# Design review: a minibinder against a Stenotrophomonas helix-turn-helix protein

The target was a helix-turn-helix domain-containing protein from Stenotrophomonas.

Target sequence: MFVVWSKYYVRDRLGLQTDSQLAKLFGVSRSAVSQWPRNGMIPPLRRYMLQQQYPMLFPSEEPEDGGDSAD

Starting binder sequence: PLSRADFERLRRRAREKARGNGGVVSARDMREVLRIIRRASLSDSPTVRSIARIVERRGEVPADVVVDFLREVEAEQ

Modelled complex:
Amino acid sequence: MFVVWSKYYVRDRLGLQTDSQLAKLFGVSRSAVSQWPRNGMIPPLRRYMLQQQYPMLFPSEEPEDGGDSAD
Amino acid sequence: PLSRADFERLRRRAREKARGNGGVVSARDMREVLRIIRRASLSDSPTVRSIARIVERRGEVPADVVVDFLREVEAEQ
């Protein structure tokens, strides 16, 4: 149902229900989260942060550069 | 505080450095960016602290992440 990496996809995986909760997680304003595209991915910085902070929920894509070849 | 032109210059420089380094900004270049930001603005924003920890752990940061980081920092000023 949710677009992969949309704010709704992220909220669902983290068990969060509001933009305010998501904003608190990233340390940004709720307004900033509210303005993220509804039908697009959250910003690259925030995707990268989630992959680093919650690798079990947001595994790195591996194929490219990110600490890859070893596996 | 950094001007819009300063942030554009930092983003351009990050892309240049990444182009010569497999699409990633090295830890050395990233620490330089962080030093500039911390000197010019509130250094302890959660965004700045989070990226600093990532640089310590991984060493390098993909160019698109650095560019987006700079846009976020600019918006926070």
């Amino acid at each position: 149902m949710f677009v992969v990496w949309s704010k709704y996809y992220v909220r669902d995986r983290l068990g969060l229900q509001t933009d305010s909760q998501l904003a608190k997680l990233f340390g940004v304003s709720r307004s900033a989260v509210s303005q993220w595209p509804r039908n697009g991915m959250i910003p690259p910085l925030r995707r990268y942060m989630l992959q680093q902070q919650y690798p079990m929920l947001f595994p790195s894509e591996e194929p490219e550069d990110g600490g890859d070849s070893a596996d | 505080p950094l001007s819009r032109a300063d942030f554009e210059r930092l983003r351009r420089r990050a892309r240049e450095k990444a182009r010569g380094n497999g699409g990633v900004v090295s830890a050395r270049d990233m620490r330089e960016v962080l030093r500039i930001i911390r000197r010019a603005s509130l250094s302890d924003s959660p965004t700045v602290r989070s990226i600093a920890r990532i640089v310590e752990r991984r060493g390098e940061v993909p160019a698109d992440v650095v560019v987006d980081f700079l846009r976020e920092v600019e918006a926070e000023q």

All structures and binding outcomes here were computed, and none was measured.

## 1. Binder positions 46 and 51

Proline 46 to serine with isoleucine 51 to methionine came back with predicted affinity up. Both positions lay in the binder's third helix. Pro46 had rested against target Gly27, and Ser46 kept that contact while adding a hydrogen bond to the glycine's backbone. Met51, like the isoleucine before it, only grazed target Leu45.

Serine can donate hydrogen bonds where proline cannot, so the new bond was the likelier source of the gain, although neither mutation was tested alone. This candidate became the incumbent, carrying both forward.

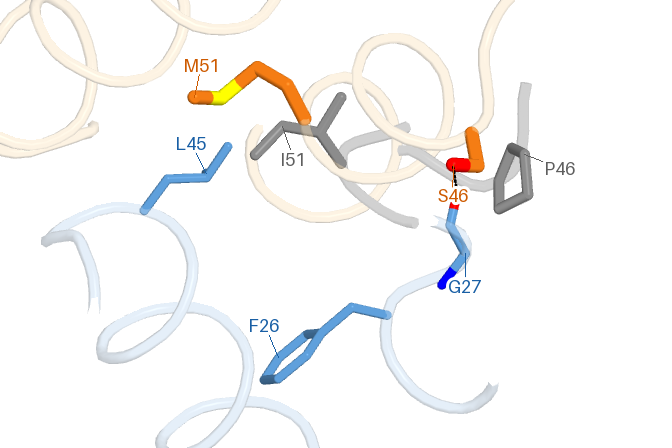
Proline 46 to serine and isoleucine 51 to methionine, with old side chains gray, new ones orange, and target Phe26, Gly27 and Leu45 blue. Here and below, any dashes link polar atoms that lie close in one sampled model; only those that persist from model to model count as bonds in the text.

## 2. Binder positions 46 and 65

The computed verdict on serine 46 to phenylalanine with valine 65 to glutamine was that binding worsened sharply. Ser46 had bonded to the backbone of target Gly27, while Val65, in the fourth helix, had packed against target Leu45 and Tyr48.

The candidate could not be placed reliably on the target, so its own contacts were unknown. Phenylalanine lacks serine's hydroxyl, and glutamine brought a polar amide to a hydrophobic contact; either could have been costly. The incumbent stayed.

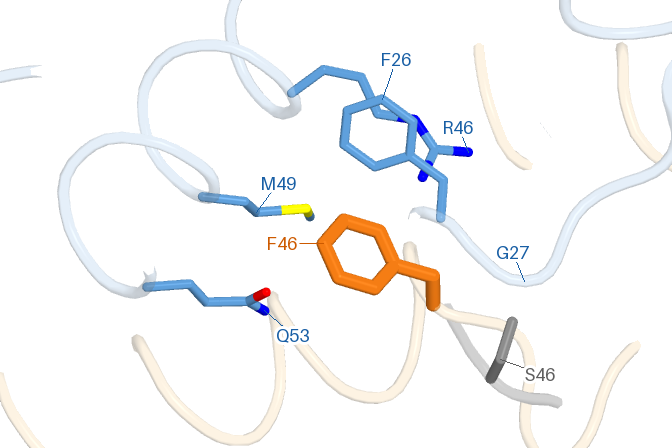
Serine 46 to phenylalanine, with target Phe26, Gly27, Arg46, Met49 and Gln53.

## 3. Binder positions 68 and 72

With aspartate 68 to glutamate and glutamate 72 to arginine in place, predicted binding was far weaker than the incumbent's. On the fourth helix, Asp68 had sat against target Pro44 and Leu45 and hydrogen-bonded to the Leu45 backbone. Glu72 had formed a salt bridge with target Arg46.

No dependable bound structure emerged. Arginine at 72 would have set one positive charge against another, and glutamate's extra methylene at 68 may have overshot the backbone bond. Neither mutation was kept.

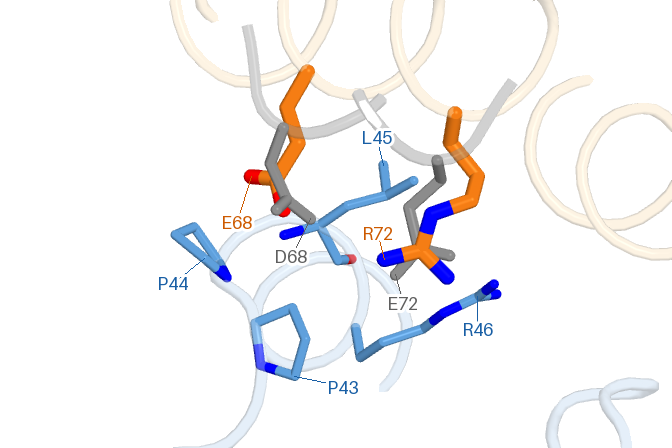
Aspartate 68 to glutamate and glutamate 72 to arginine, beside target Pro43, Pro44, Leu45 and Arg46.

## 4. Binder positions 64, 69 and 72

The candidate with aspartate 64 to tryptophan, phenylalanine 69 to leucine and glutamate 72 to lysine seemed, as modelled, to bind much less strongly than the incumbent. Of these fourth-helix residues, Asp64 had only brushed target Pro44, Phe69 had leaned on target Leu45, and Glu72 had paired with target Arg46.

The new arrangement was uncertain. Charge reversal at 72 was again a suspect, but the smaller leucine or the bulky tryptophan could also have spoiled the fit. The incumbent was retained.

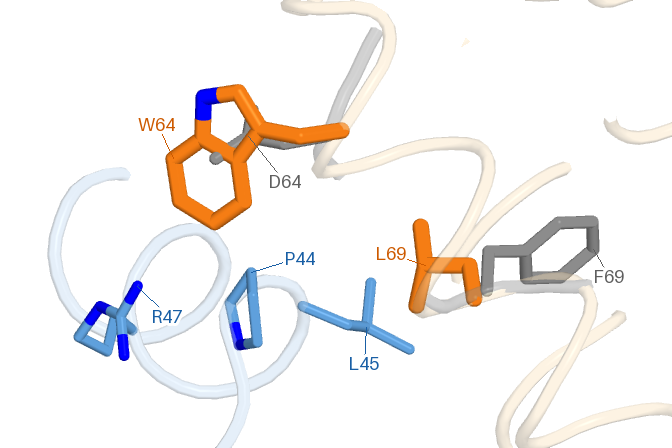
Aspartate 64 to tryptophan and phenylalanine 69 to leucine, laid onto the earlier design's pose near target Pro44, Leu45 and Arg47.

## 5. Binder positions 46 and 68

Grafting serine 46 to asparagine and aspartate 68 to tyrosine onto the incumbent greatly loosened its predicted grip. Both outgoing residues had hydrogen-bonded to the target's backbone, Ser46 at Gly27 and Asp68 at Leu45.

Both replacements can form hydrogen bonds, but they reach farther, tyrosine especially, and may not have fitted so close to the target's main chain. With no trustworthy placement, that remained an inference. The pair was dropped.

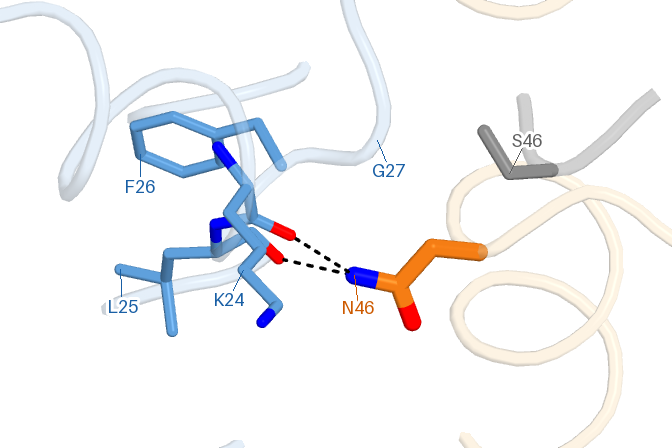
Serine 46 to asparagine, with target Lys24, Leu25, Phe26 and Gly27.

## 6. Binder positions 58, 64 and 65

Taken together, arginine 58 to histidine, aspartate 64 to valine and valine 65 to threonine read as a large loss for predicted binding. Arg58, in the third helix, had lain against target Gln52 and hydrogen-bonded to it. Asp64 had been peripheral, while Val65 had covered target Leu45 and Tyr48.

The new contacts could not be established. Histidine may have been too short to reach Gln52, and threonine, though shaped like valine, swapped a methyl for a hydroxyl in a nonpolar spot. The incumbent stood.

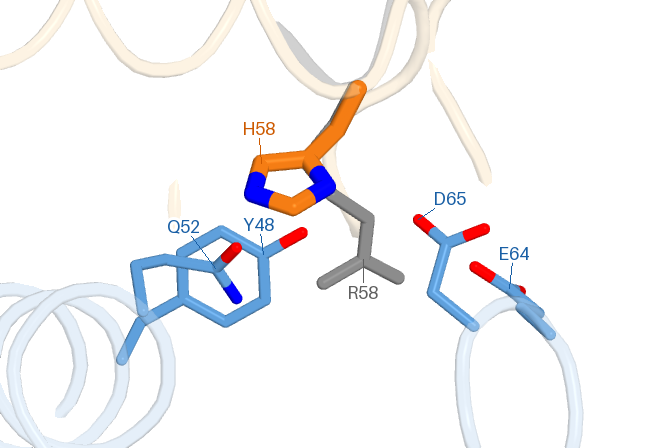
Arginine 58 to histidine, overlaid on the earlier design's pose with target Tyr48, Gln52, Glu64 and Asp65.

## 7. Binder positions 68 and 72

Aspartate 68 to glutamate with glutamate 72 to methionine came back with predicted affinity steeply down. At stake were the bond from Asp68 to the target's Leu45 backbone and the salt bridge from Glu72 to target Arg46, and no credible complex showed what replaced them.

Methionine is neutral, so repulsion at 72 could not account for this result. Simply losing the salt bridge, lengthening the side chain at 68, or both might have sufficed. Both mutations were set aside.

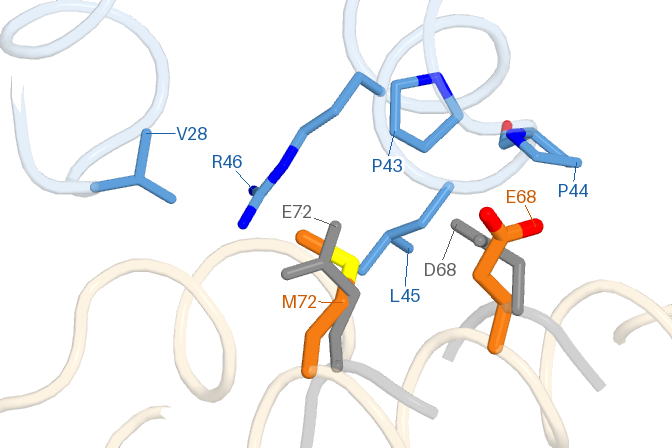
Aspartate 68 to glutamate and glutamate 72 to methionine, with target Val28 and Pro43 through Arg46.

## 8. Binder positions 6, 58 and 68

For aspartate 6 to glutamate, arginine 58 to glutamate and aspartate 68 to alanine, the computed binding verdict was much worse. Asp6, in the first helix, had made no lasting target contact, whereas Arg58 had bonded to target Gln52 and Asp68 to the target's Leu45 backbone.

The binding mode was unresolved. Alanine's side chain cannot hydrogen-bond, and glutamate at 58 was shorter and opposite in charge, so two polar links may have gone at once. The incumbent remained.

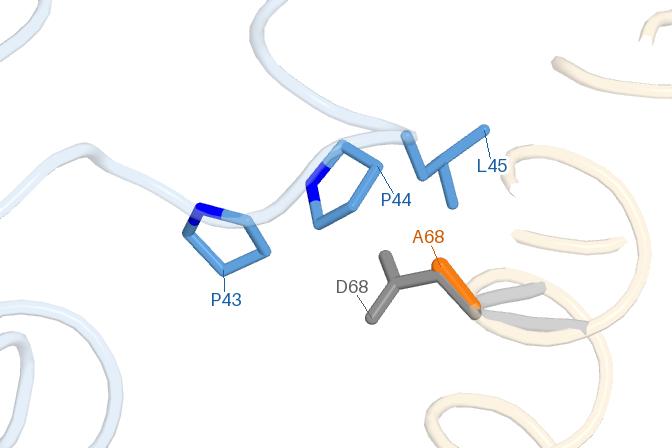
Aspartate 68 to alanine, laid onto the earlier design's pose beside target Pro43, Pro44 and Leu45.

## 9. Binder positions 54 and 68

With isoleucine 54 to methionine and aspartate 68 to arginine in place, binding was expected to be far weaker than the incumbent's. Ile54, in the third helix, had packed against target Tyr48, and Asp68 had nestled beside target Pro44 and Leu45.

Methionine preserved hydrophobic character, which made the long, positive arginine the more suspicious change. The prediction gave no firm geometry to confirm this, and neither mutation went forward.

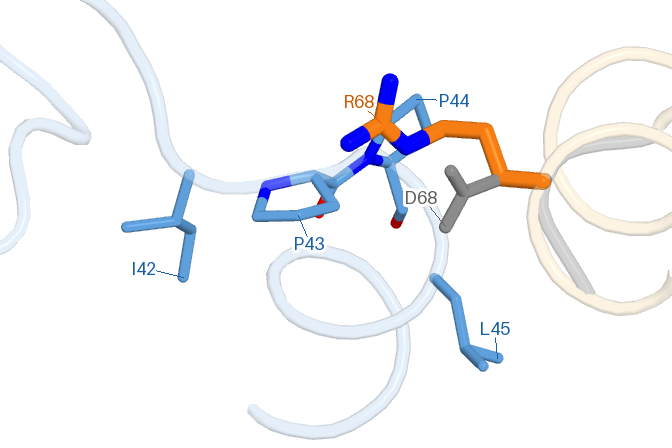
Aspartate 68 to arginine, superposed on the earlier design's pose with target Ile42, Pro43, Pro44 and Leu45.

## 10. Binder positions 46, 58 and 65

The combination of serine 46 to proline, arginine 58 to asparagine and valine 65 to glutamate appeared, in prediction, to bind far less strongly than the incumbent. The replaced residues had engaged target Gly27, Gln52, and the Leu45 and Tyr48 pair, respectively.

The candidate found no convincing orientation. Proline had been compatible with the starting complex, so the reversion alone seemed an insufficient explanation. Lost reach at 58 or a charge against the hydrophobic patch plausibly contributed. The incumbent held.

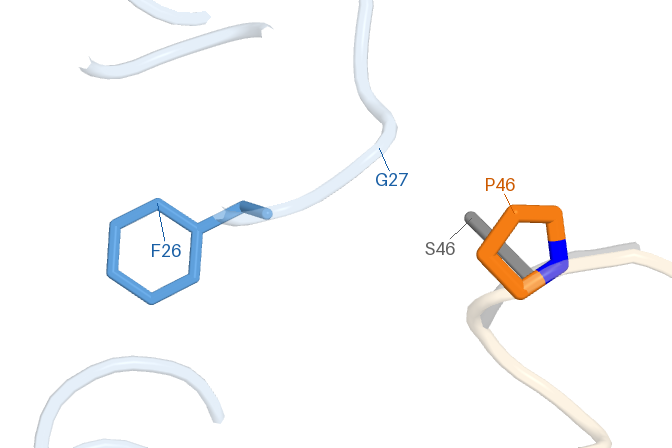
Serine 46 to proline, laid onto the earlier design's pose next to target Phe26 and Gly27.

## 11. Binder positions 46, 65 and 72

Adding serine 46 to proline, valine 65 to aspartate and glutamate 72 to methionine to the incumbent severely weakened its modelled hold. The old residues had supplied the bond to target Gly27, packing against target Leu45 and Tyr48, and the salt bridge to target Arg46.

No reliable contacts could be read for their replacements. Burying aspartate against nonpolar side chains is generally expensive, but any of the three changes could have mattered. All were discarded.

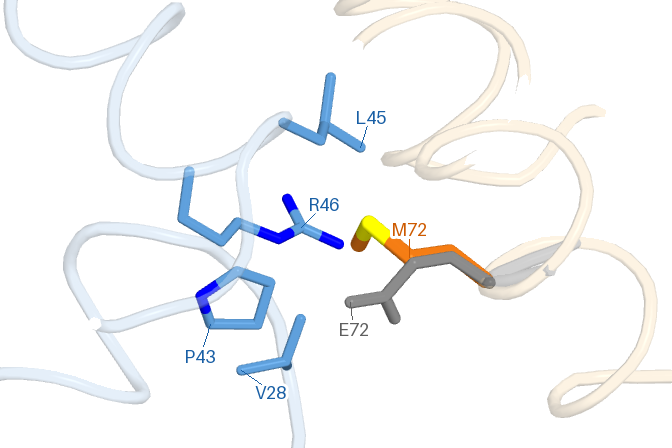
Glutamate 72 to methionine, overlaid on the earlier design's pose with target Val28, Pro43, Leu45 and Arg46.

## 12. Binder positions 11, 20 and 68

Taken together, arginine 11 to isoleucine, glycine 20 to alanine and aspartate 68 to serine read as a large gain for predicted binding. Positions 11 and 20, in the first helix, had no persistent target contact before or after. Ser68 kept aspartate's packing against target Pro44 and Leu45 and its bond to the Leu45 backbone. Binder Glu72 also picked up a contact with target Pro43.

Serine may have made the same bond without the cost of partly burying a charge, and alanine, a better helix former than glycine, may have steadied the fold. The contacts changed too little to explain so large a gain, and no single mutation could be credited. All three entered the new incumbent.

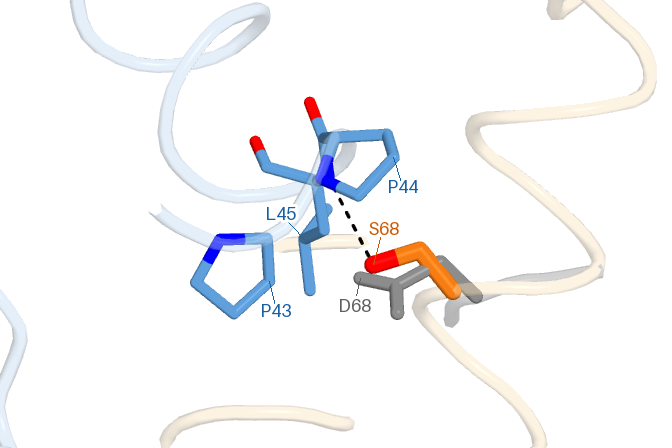
Aspartate 68 to serine, with target Pro43, Pro44 and Leu45.

## 13. Binder positions 47, 54 and 64

Threonine 47 to tyrosine, isoleucine 54 to tryptophan and aspartate 64 to isoleucine came back with predicted affinity far down. Thr47, in the third helix, had hydrogen-bonded to target Arg46, Ile54 had met target Tyr48, and Asp64 had skimmed target Pro44.

Two large aromatic side chains may have crowded the binding face, though the complex was too uncertain to show it. The incumbent was unchanged.

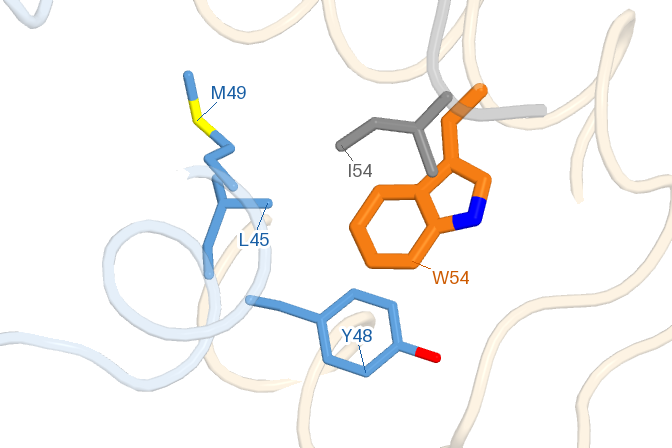
Isoleucine 54 to tryptophan, with target Leu45, Tyr48 and Met49.

## 14. Binder positions 54, 60 and 65

The computed verdict on isoleucine 54 to leucine, glutamate 60 to glutamine and valine 65 to isoleucine was that binding worsened greatly. Leu54 still packed against target Tyr48, while loop residue 60 lost only a glancing touch with that tyrosine. Ile65 retained target Leu45 and Tyr48 and added Pro44, and binder Glu72 gained packing against target Arg46.

These contacts did not explain the loss. Small differences in shape may have strained a close fit, and added contacts were evidently no guarantee of a better prediction. The candidate was not adopted.

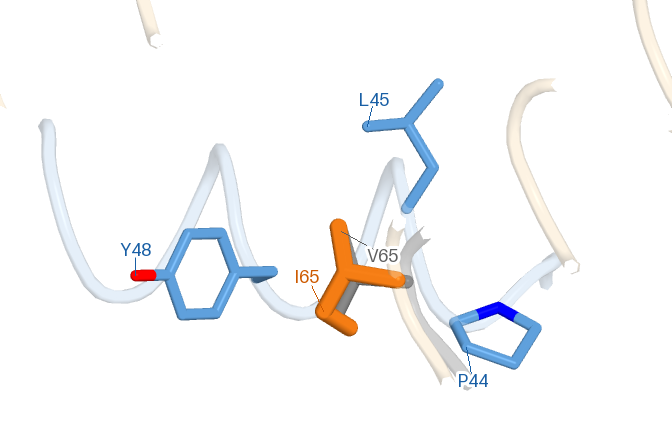
Valine 65 to isoleucine, with target Pro44, Leu45 and Tyr48.

## 15. Binder positions 58, 60 and 69

With arginine 58 to tyrosine, glutamate 60 to tyrosine and phenylalanine 69 to arginine in place, modelled binding was much weaker than the incumbent's. Arg58 had bonded to target Gln52, Glu60 had scarcely reached target Tyr48, and Phe69 had pressed on target Leu45.

No well-defined complex resulted. A charged arginine was probably a poor partner for Leu45, and a rigid tyrosine may not have reproduced the bond to Gln52. The incumbent stayed.

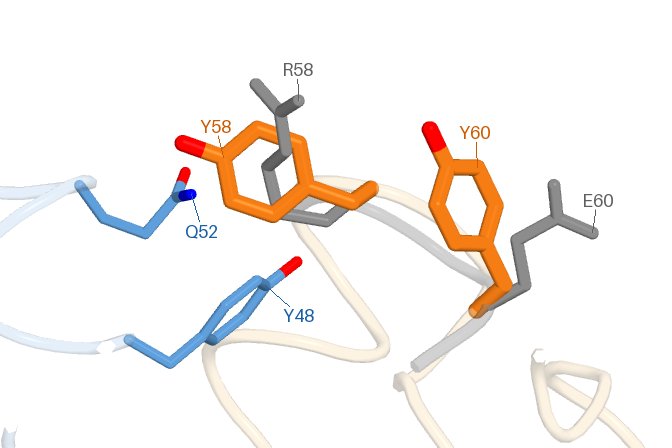
Arginine 58 to tyrosine and glutamate 60 to tyrosine, laid onto the earlier design's pose with target Tyr48 and Gln52.

## 16. Binder positions 30, 58 and 72

The candidate carrying methionine 30 to valine, arginine 58 to glutamate and glutamate 72 to methionine seemed, by computation, to bind far less strongly than the incumbent. Met30, in the second helix, had no regular target contact. Arg58 had held target Gln52, and Glu72 had engaged target Pro43 and Arg46.

Its placement was unreliable. Disruption of both polar links was a reasonable inference, although valine could also have disturbed the binder's fold. None of the mutations was retained.

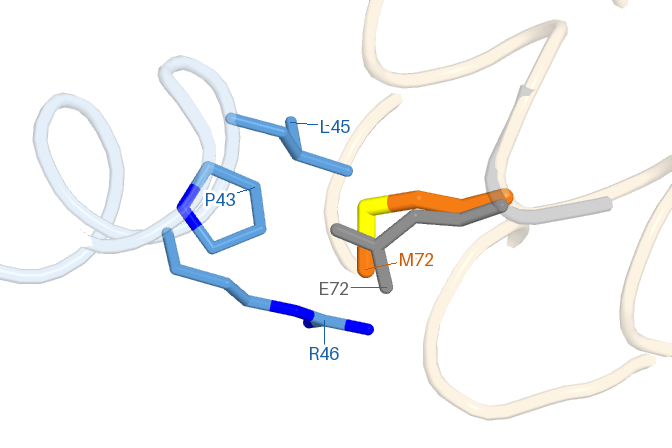
Glutamate 72 to methionine, with target Pro43, Leu45 and Arg46.

## 17. Binder positions 50 and 54

Grafting serine 50 to phenylalanine and isoleucine 54 to asparagine onto the incumbent left its predicted grip about the same. Ser50, in the third helix, had touched only target Met49, whereas Phe50 spread across target Leu45, Tyr48 and Met49. Asn54 stayed against Tyr48, as isoleucine had, and added a hydrogen bond to it.

Broader packing at 50 may have offset a loss of hydrophobicity at 54, or both changes may have been neutral. The incumbent kept its place.

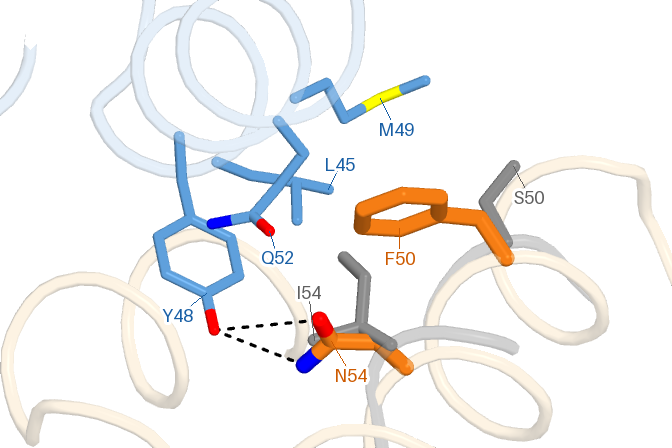
Serine 50 to phenylalanine and isoleucine 54 to asparagine, with target Leu45, Tyr48, Met49 and Gln52.

## The resulting design and the target's preferences

Candidate 12 was the best overall, with a confidently modelled interface and predicted binding far better than the start's. It combined Ser46 and Met51 from candidate 1 with Ile11, Ala20 and Ser68.

Final binder sequence: PLSRADFERLIRRAREKARANGGVVSARDMREVLRIIRRASLSDSSTVRSMARIVERRGEVPADVVVSFLREVEAEQ

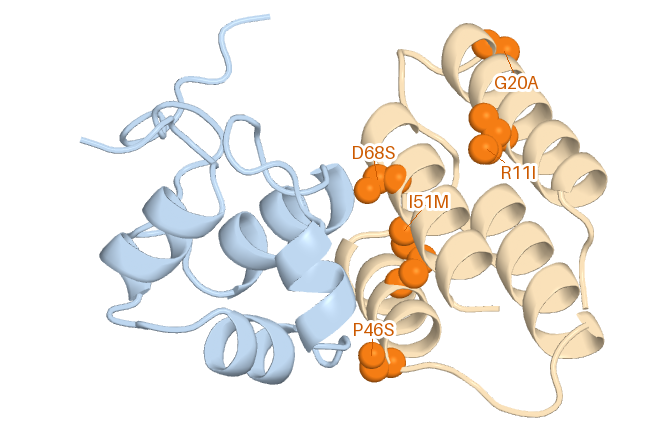
The whole final complex, with the target pale blue, the binder pale orange, and side chains that differ from the start as orange spheres.

The predictions favored a hydrophobic center presented by the binder's third and fourth helices and the loop between them. Ile54, Pro62, Val65 and Phe69 covered target Leu45 and Tyr48, with Ser50 against target Met49. Position 65 did best as valine, since even isoleucine appeared only in a much poorer candidate. Phe50 with Asn54 was a tolerated alternative.

Around that center, they favored specific polar partners: serine at binder position 46 for the target's Gly27 backbone, a short hydrogen-bonding residue at 68 for its Leu45 backbone, Arg58 for its Gln52, and Thr47 and an acidic Glu72 for its Arg46.

Every candidate carried several mutations, so rules for single positions remained inferences. Within that limit, the predictions favored avoiding polar or charged residues at 65, larger side chains at 46, long or non-bonding side chains at 68, replacement of Arg58 or Phe69, and any removal or reversal of the negative charge at 72.